# Substitutions in a minibinder against a Vibrio mimicus adhesin

The target is an adhesin from Vibrio mimicus, possibly a single domain of it.

Target sequence: MCKKHSLIAMLLVGSASHSLMVSANPVMKFEGTVDPICSGNVITSGMKEVLFGLGSADTEHIHTLRLTSNERTNVNLDVTPTTPLVRFDVNGAPVNILLKSKASKDVAYDIKDKFDNLDPNEEISIYLDANGMNKNEFSQGKYSYVVTATISCN

Starting minibinder: GKKRSVVFPGYMPADDDELSDEEMEELYQNSIDVVEKMDFASEEERQEILANMRQQLEEFRRR

Here is the predicted structure of the unmutated complex.
């Protein structure tokens, strides 16, 4: 894969040099180094609820991360329980809470915890889904989670 | 390569009733406590994340 489009088509073949020099007195030089930026911000706030039942997620359930990178970006998502009751027994069986996510260019959420090669400034939206179960199928208690997005650009 | 982490706290209510303000504060604090113990690329990053979470808790308290 040689790329090079070594197109030197931009070779100033004699005609633009003088013009550049005439413009160069008033021409501002492009200066600056573009430093690598590989980060993101959660643009939603507060605590979000796990989605119960068969409804659709809305602003009470969804967190959104906005990437602020100048490179192609990877994101991994991990769910970390904050209390000992994060995995529930419903009549003696543990229940898996689903991590649903999508990038802003996608139409629908999917069960996924990894995004590769995202464009700069994409958004990733996530919510946790109780897999169709209703609240009354869970033991009483306060259950909480932290979802960590790890953003990398190499 | 560069690596940054951000966190999203979430919760699961115990029943159909709304959580009290005190219960919500407890959930915020539980999330902060978990993040204090997590590994991040640097202590500076951990403290930035914690500062944001503590600010969100303070905003909840003031509403």
């Amino acid at each position: 894969m040689c790329k090079k489009h070594s197109l030197i088509a931009m070779l100033l073949v004699g005609s633009a040099s003088h013009s550049l020099m005439v413009s160069a007195n008033p021409v501002m030089k492009f200066e600056g180094t573009v430093d690598p930026i590989c980060s993101g911000n959660v643009i939603t706030s507060g605590m979000k609820e796990v989605l119960f039942g068969l409804g659709s997620a809305d602003t009470e359930h969804i967190h959104t991360l906005r990437l602020t990178s100048n490179e192609r970006t990877n994101v991994n998502l991990d769910v970390t329980p904050t209390t000992p009751l994060v995995r529930f027994d419903v009549n003696g069986a543990p229940v898996n809470i689903l991590l649903k996510s999508k990038a802003s260019k996608d139409v629908a959420y999917d069960i996924k915890d990894k995004f590769d090669n995202l464009d700069p400034n994409e958004e990733i939206s996530i919510y946790l889904d109780a897999n169709g179960m209703n609240k009354n199928e869970f033991s009483q208690g306060k259950y909480s989670y932290v979802v960590t997005a790890t953003i990398s650009c190499n | 390569g560069k690596k940054r982490s951000v966190v999203f706290p979430g919760y699961m209510p115990a029943d159909d009733d709304e959580l009290s303000d005190e219960e919500m504060e407890e959930l915020y604090q539980n999330s902060i406590d978990v993040v204090e113990k997590m590994d991040f690329a640097s202590e500076e990053e951990r403290q930035e994340i914690l500062a944001n979470m503590r600010q969100q808790l303070e905003e909840f308290r003031r509403r």

All structures and binding effects here are computed, not measured, and may be mistaken.

## The first helix and the binder strand

Trial 1. It would seem that S31A leaves predicted affinity for the target much higher. In the binder's first helix, Ser31 only grazes target Met47, Thr82, Tyr145 and Val146, and Ala31 makes similarly light contact. Nearby, binder Leu27 gains contacts with target Tyr143 and Ser144, and Glu23 takes over from Glu26 in the salt bridge to target Lys142. Alanine favors helices and has no hydroxyl to bury, so it may seat the helix better. The variant becomes the parent sequence.

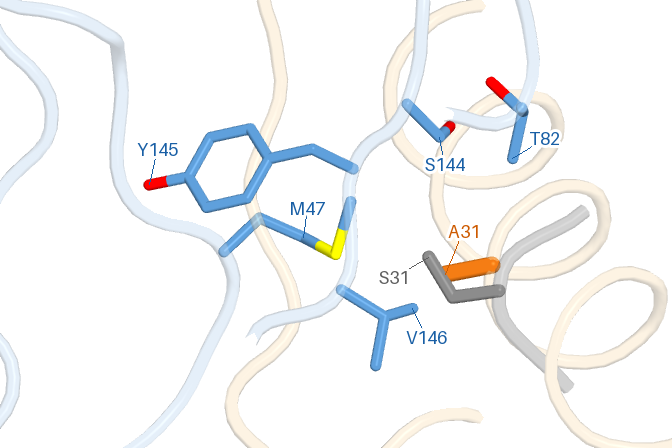
S31A near target Met47, Thr82 and Ser144 to Val146, with the old side chain gray, the new one orange and target residues blue. Dashes in these pictures mark polar contacts in a single prediction; the text goes by what most predictions agree on, which may be fewer bonds.

Trial 2. In the R4H and S5H variant, modelled recognition is far poorer. In the binder strand, His4 retains the contacts of Arg4 with target Ser39 and Ile151, and His5 presses on target Thr148, which Ser5 only brushes. However, backbone hydrogen bonds to target Cys153 and Gly141 disappear at either end of the strand, suggesting looser pairing. The parent sequence is kept.

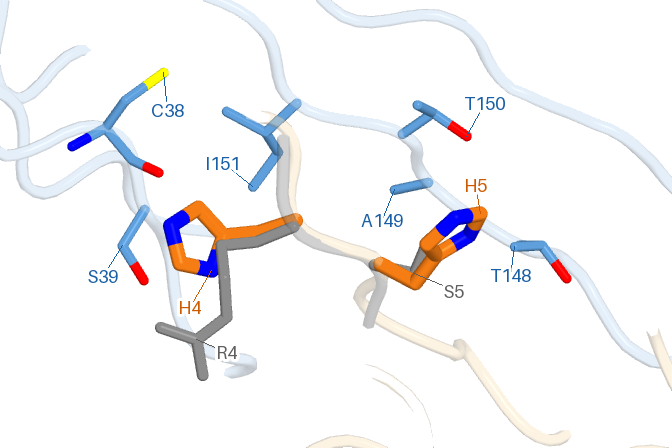
R4H and S5H with target Cys38, Ser39 and Thr148 to Ile151.

Trial 3. Should F8V be adopted, the target is expected to be held much more weakly. Binder Phe8 fills a largely hydrophobic pocket of target Val42, His63, Leu65, Ile126, Val147 and Ala149. Val8 instead lies against target Glu49 and Leu128, and its backbone pairs with Tyr145 rather than Val147. In this sequence, losing the ring apparently lets the strand slip out of register. The substitution is dropped.

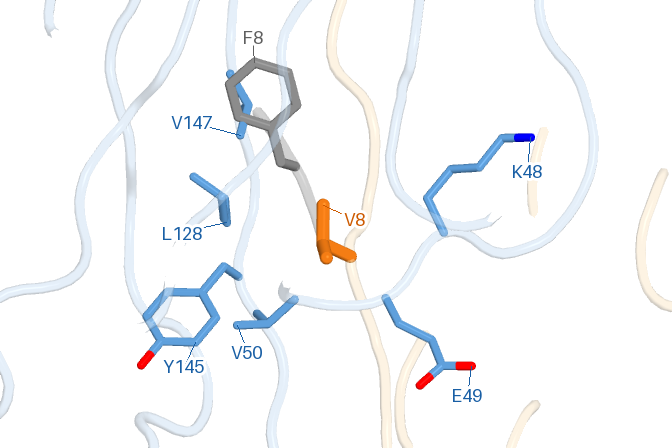
F8V, with the old binder laid onto the new pose, near target Lys48 to Val50, Leu128, Tyr145 and Val147.

## The ends and middle of the strand

Trial 4. K2L with P13N appears to raise predicted affinity. In the binder's N-terminal loop, Leu2 adds target Pro36 to the contact Lys2 makes with Cys38. At the strand's far end, Asn13 gives up the packing of Pro13 on target Glu49 and Lys135 for a backbone hydrogen bond to Lys135 and contact with Lys142. Binder Asp15 also gains a hydrogen bond to target Gly141. Either end could supply the benefit, and both substitutions enter the parent sequence.

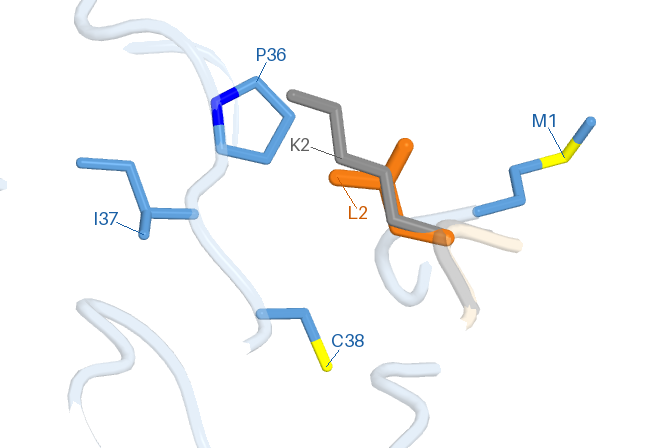
K2L with target Met1, Pro36, Ile37 and Cys38.

Trial 5. With L2Q and V7N, computed recognition is poorer. Binder Gln2 preserves the contacts of Leu2, while Asn7 still touches target Val146, as Val7 does, and adds a hydrogen bond to Thr148. The contacts do not explain the decline, although asparagine is less suited than valine to a strand. Neither substitution is retained.

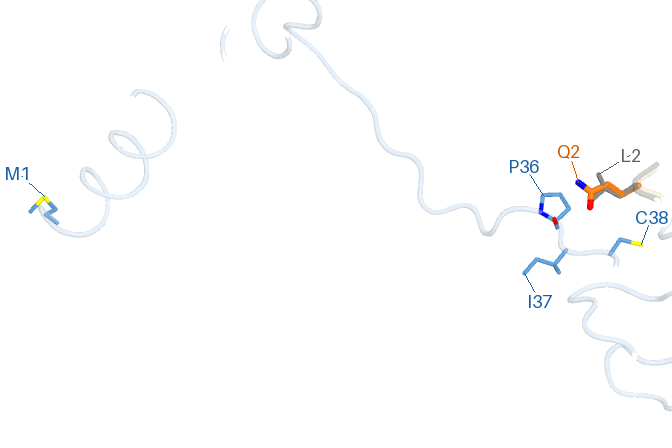
L2Q with target Met1, Pro36, Ile37 and Cys38.

Trial 6. Should F8D and Y11F be adopted, the predicted hold on the target is far weaker. No reliable pose emerges, so the new contacts are unknown. Binder Asp8 would bring a charge to the hydrophobic pocket, a plausible cause, but Phe11 also removes the hydroxyl of Tyr11, which lies along target Met47, Lys48 and Glu49. The parent sequence stands.

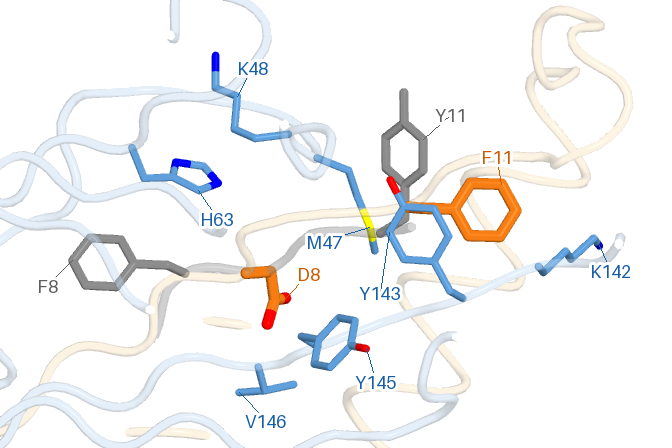
F8D and Y11F with target Met47, Lys48, His63, Lys142, Tyr143, Tyr145 and Val146.

Trial 7. It would seem that L2M leaves predicted affinity about where it was. Binder Met2 loses the packing of Leu2 on target Pro36 and Cys38 but keeps the backbone hydrogen bond to Cys153, so that packing probably contributes little. Leu2 stays.

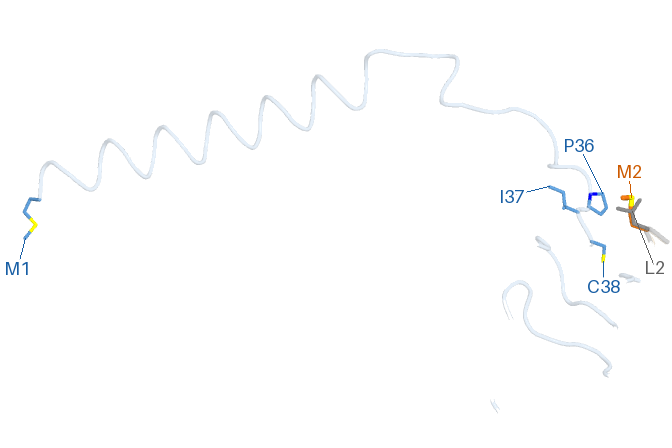
L2M with target Met1, Pro36, Ile37 and Cys38.

## The pocket and its surroundings

Trial 8. In the F8V and V34L variant, modelled recognition is better. Binder Val8 now stays in register with target Val147 and touches Val42 and His63, although it lacks the reach of Phe8 to Leu65, Ile126 and Ala149. In the helix, Leu34 keeps the contacts of Val34 with target Thr80, Thr82 and Val146 and adds Pro81 and Tyr145. The contrast with trial 3 suggests that valine depends on support elsewhere, whether from Leu34 or from the substitutions of trial 4. Both changes join the parent sequence.

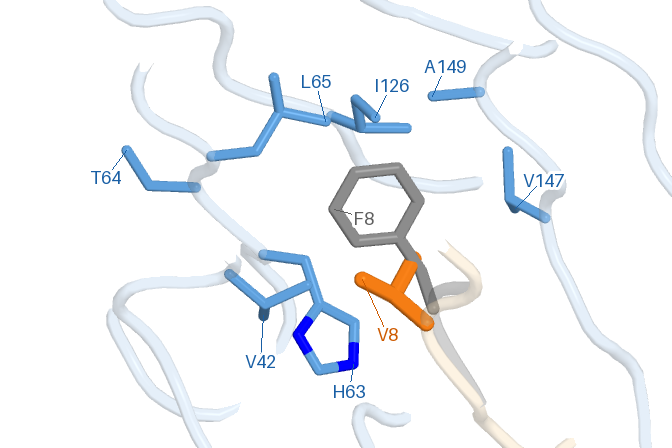
F8V with target Val42, His63 to Leu65, Ile126, Val147 and Ala149.

Trial 9. Should R4I be adopted, the target is expected to be held about as tightly. Binder Ile4 keeps the backbone bond of Arg4 to target Ile151 and extends its packing from Ser39 to Cys38 and Ile151, while binder Val6 loses target Val42. The positive charge appears dispensable, but Arg4 is kept.

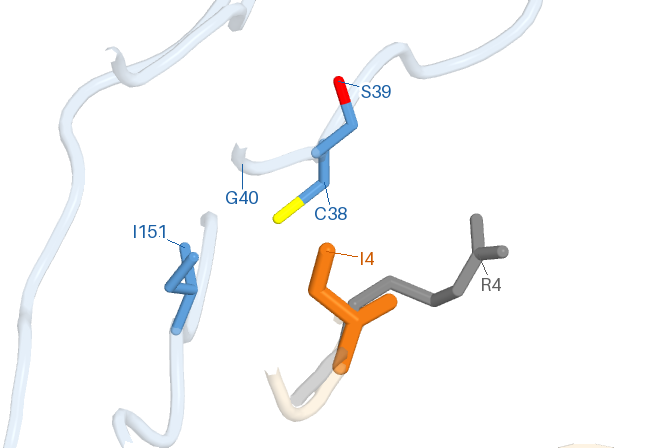
R4I with target Cys38, Ser39, Gly40 and Ile151.

Trial 10. L2D with V8M seems to leave computed affinity much as it was. Binder Asp2 lets go of target Pro36, Ile37 and Cys153, whereas Met8 reaches beyond Val8 to target Ile126. A loss and a gain may cancel, or both may be minor. The parent sequence is unchanged.

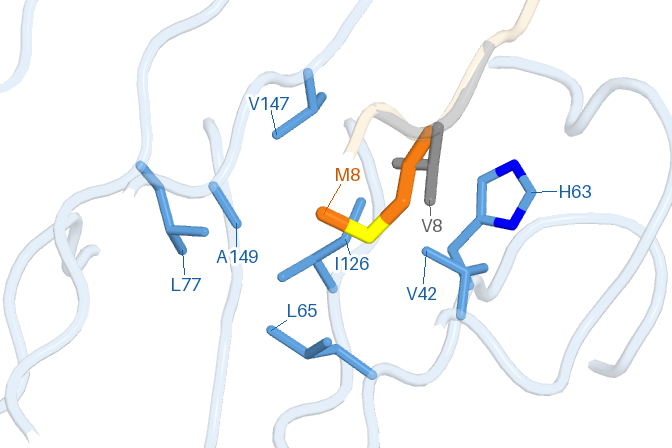
V8M with target Val42, His63, Leu65, Leu77, Ile126, Val147 and Ala149.

Trial 11. In the K3R variant, predicted recognition is intact. Binder Arg3 rests on target Thr150, whereas Lys3 rests on Ser152. Both are long, positive side chains beside small polar residues, which may make them interchangeable. Lys3 remains.

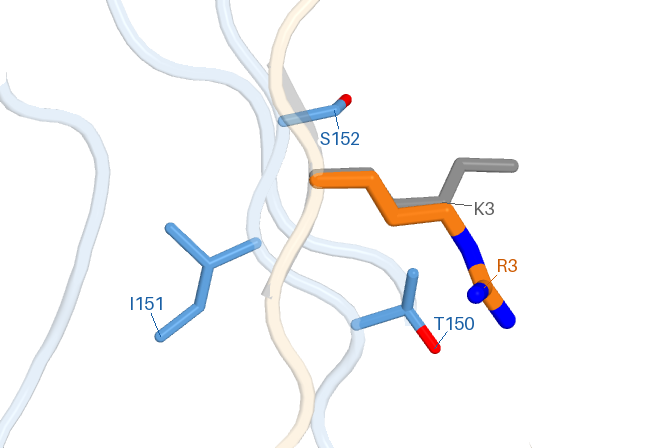
K3R with target Thr150, Ile151 and Ser152.

Trial 12. Should K3F and Y11M be adopted, the modelled hold is much weaker. The pose is too uncertain to assign contacts. The binder loses both the charge of Lys3 beside target Ser152 and the ring of Tyr11 along target Met47 to Glu49. As in trial 6, Tyr11 may matter, but its effect is not isolated. The variant is set aside.

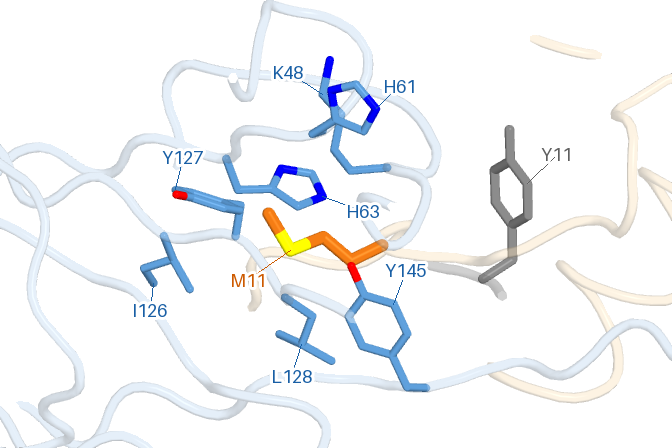
Y11M, laid onto the earlier design's pose, with target Lys48, His61, His63, Ile126 to Leu128 and Tyr145.

## The surface around target Val146 and Lys142

Trial 13. It would seem that G1I and L34M leave predicted affinity about level. Binder Ile1, like Gly1, hardly meets the target. Met34 trades the contacts of Leu34 with target Thr80 to Thr82 for Ser144 but still covers Tyr145 and Val146, which may be sufficient. Neither is carried forward.

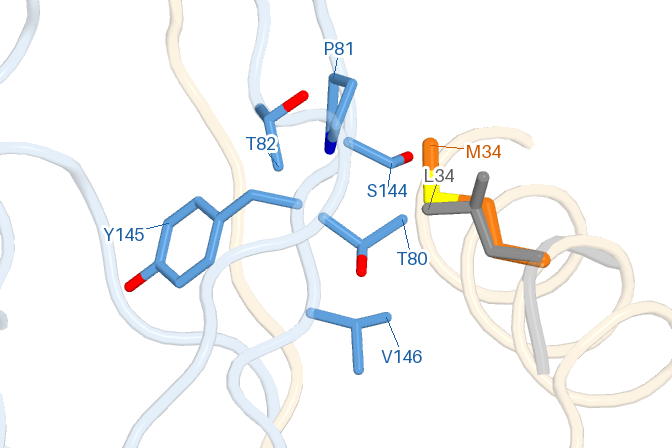
L34M with target Thr80 to Thr82 and Ser144 to Val146.

Trial 14. With D17S and M38F, computed recognition is essentially intact. In the binder's loops, Ser17 replaces the salt bridge of Asp17 to target Lys142 with a hydrogen bond, and Phe38 touches target Thr80 and Val146 where Met38 touches Val146 and Thr148. Other binder acids near Lys142 may make Asp17 redundant. The parent sequence is retained.

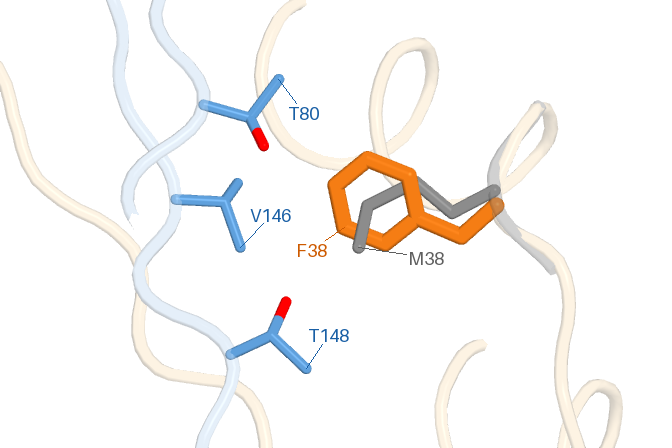
M38F with target Thr80, Val146 and Thr148.

Trial 15. Should V7Y and P9F be adopted, the target is predicted to be held more weakly. Binder Tyr7 keeps the contacts of Val7 with target Val146 and Thr148, and Phe9 adds Val146 to those of Pro9 with target Met47, Lys48 and His63. Binder Leu34 loses target Tyr145, but it also does so without penalty in trial 14. Crowding by the rings or loss of proline's rigidity could be responsible. Both substitutions are discarded.

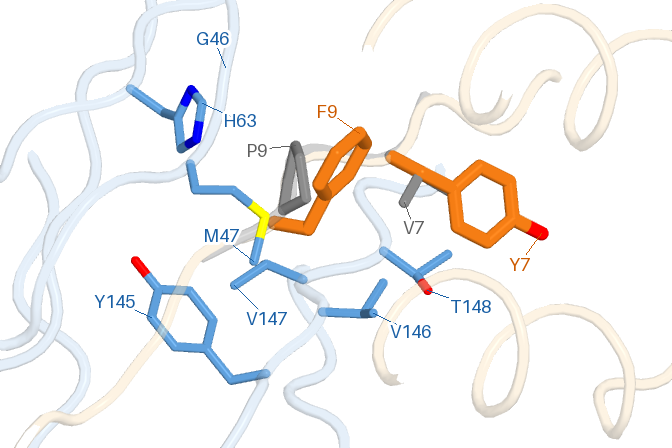
V7Y and P9F with target Gly46, Met47, His63 and Tyr145 to Thr148.

Trial 16. L27R with N30A appears to leave modelled affinity unchanged. In the binder helix, Arg27 packs on target Lys142 and Tyr143 as Leu27 does, presumably through its aliphatic stem, and adds a hydrogen bond to Ser144. Ala30, like Asn30, only skims target Thr82 and Ser144. The parent sequence stays.

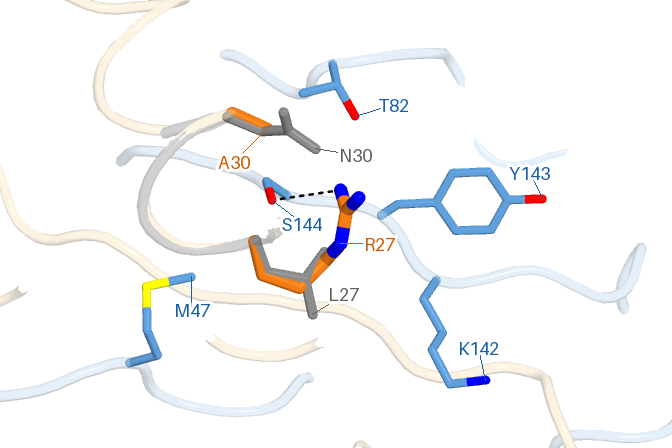
L27R and N30A with target Met47, Thr82 and Lys142 to Ser144.

Trial 17. In the S5K and M38F variant, predicted recognition is about the same. Binder Lys5 leans on target Thr148 more than Ser5 does, and Phe38 again exchanges Thr148 for Thr80. Both sites seem to accept larger side chains, but neither substitution is kept.

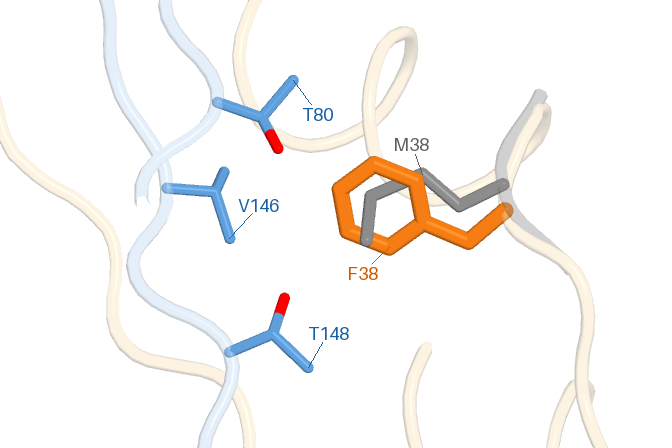
M38F with target Thr80, Val146 and Thr148.

## The complex as a whole

The best design carries K2L, F8V, P13N, S31A and V34L. It is predicted to bind far better than the starting design, with a confidently modelled interface.

Final sequence: GLKRSVVVPGYMNADDDELSDEEMEELYQNAIDLVEKMDFASEEERQEILANMRQQLEEFRRR

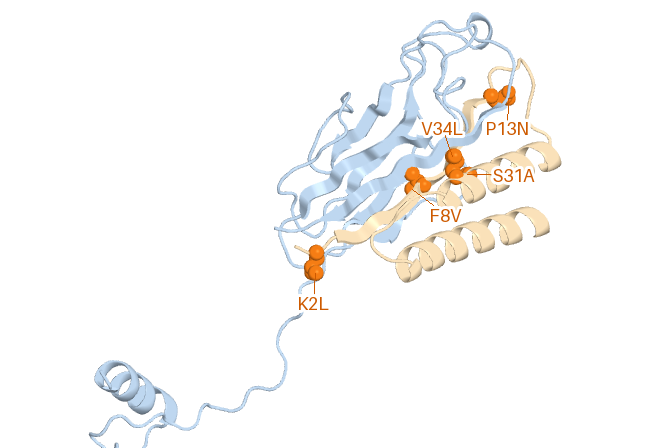
The final complex, with the target pale blue, the binder pale orange and side chains that differ from the start as orange spheres.

The predictions favor a binder strand held in register by backbone bonds along target Tyr143 to Cys153, and to Lys48 and Val50 on its other edge. Binder position 8 suits a hydrophobic side chain facing target Val42, His63 and Val147, with valine succeeding only alongside other substitutions. Val7, Pro9 and Tyr11 are best preserved, although each is altered only in paired substitutions. Binder Val6 and Met12, never varied, supply further hydrophobic packing.

Beyond the strand, the models favor alanine at binder position 31, leucine or methionine at 34 over target Val146, and a polar, mostly acidic setting for target Lys142, with Asn13 close by. Binder positions 1, 2, 17, 27, 30 and 38 appear tolerant. The changes to avoid are those that accompany weaker predicted binding: aspartate in the pocket, histidines together at 4 and 5, aromatic rings together at 7 and 9, and replacement of Tyr11. Added contacts alone do not ensure a better prediction.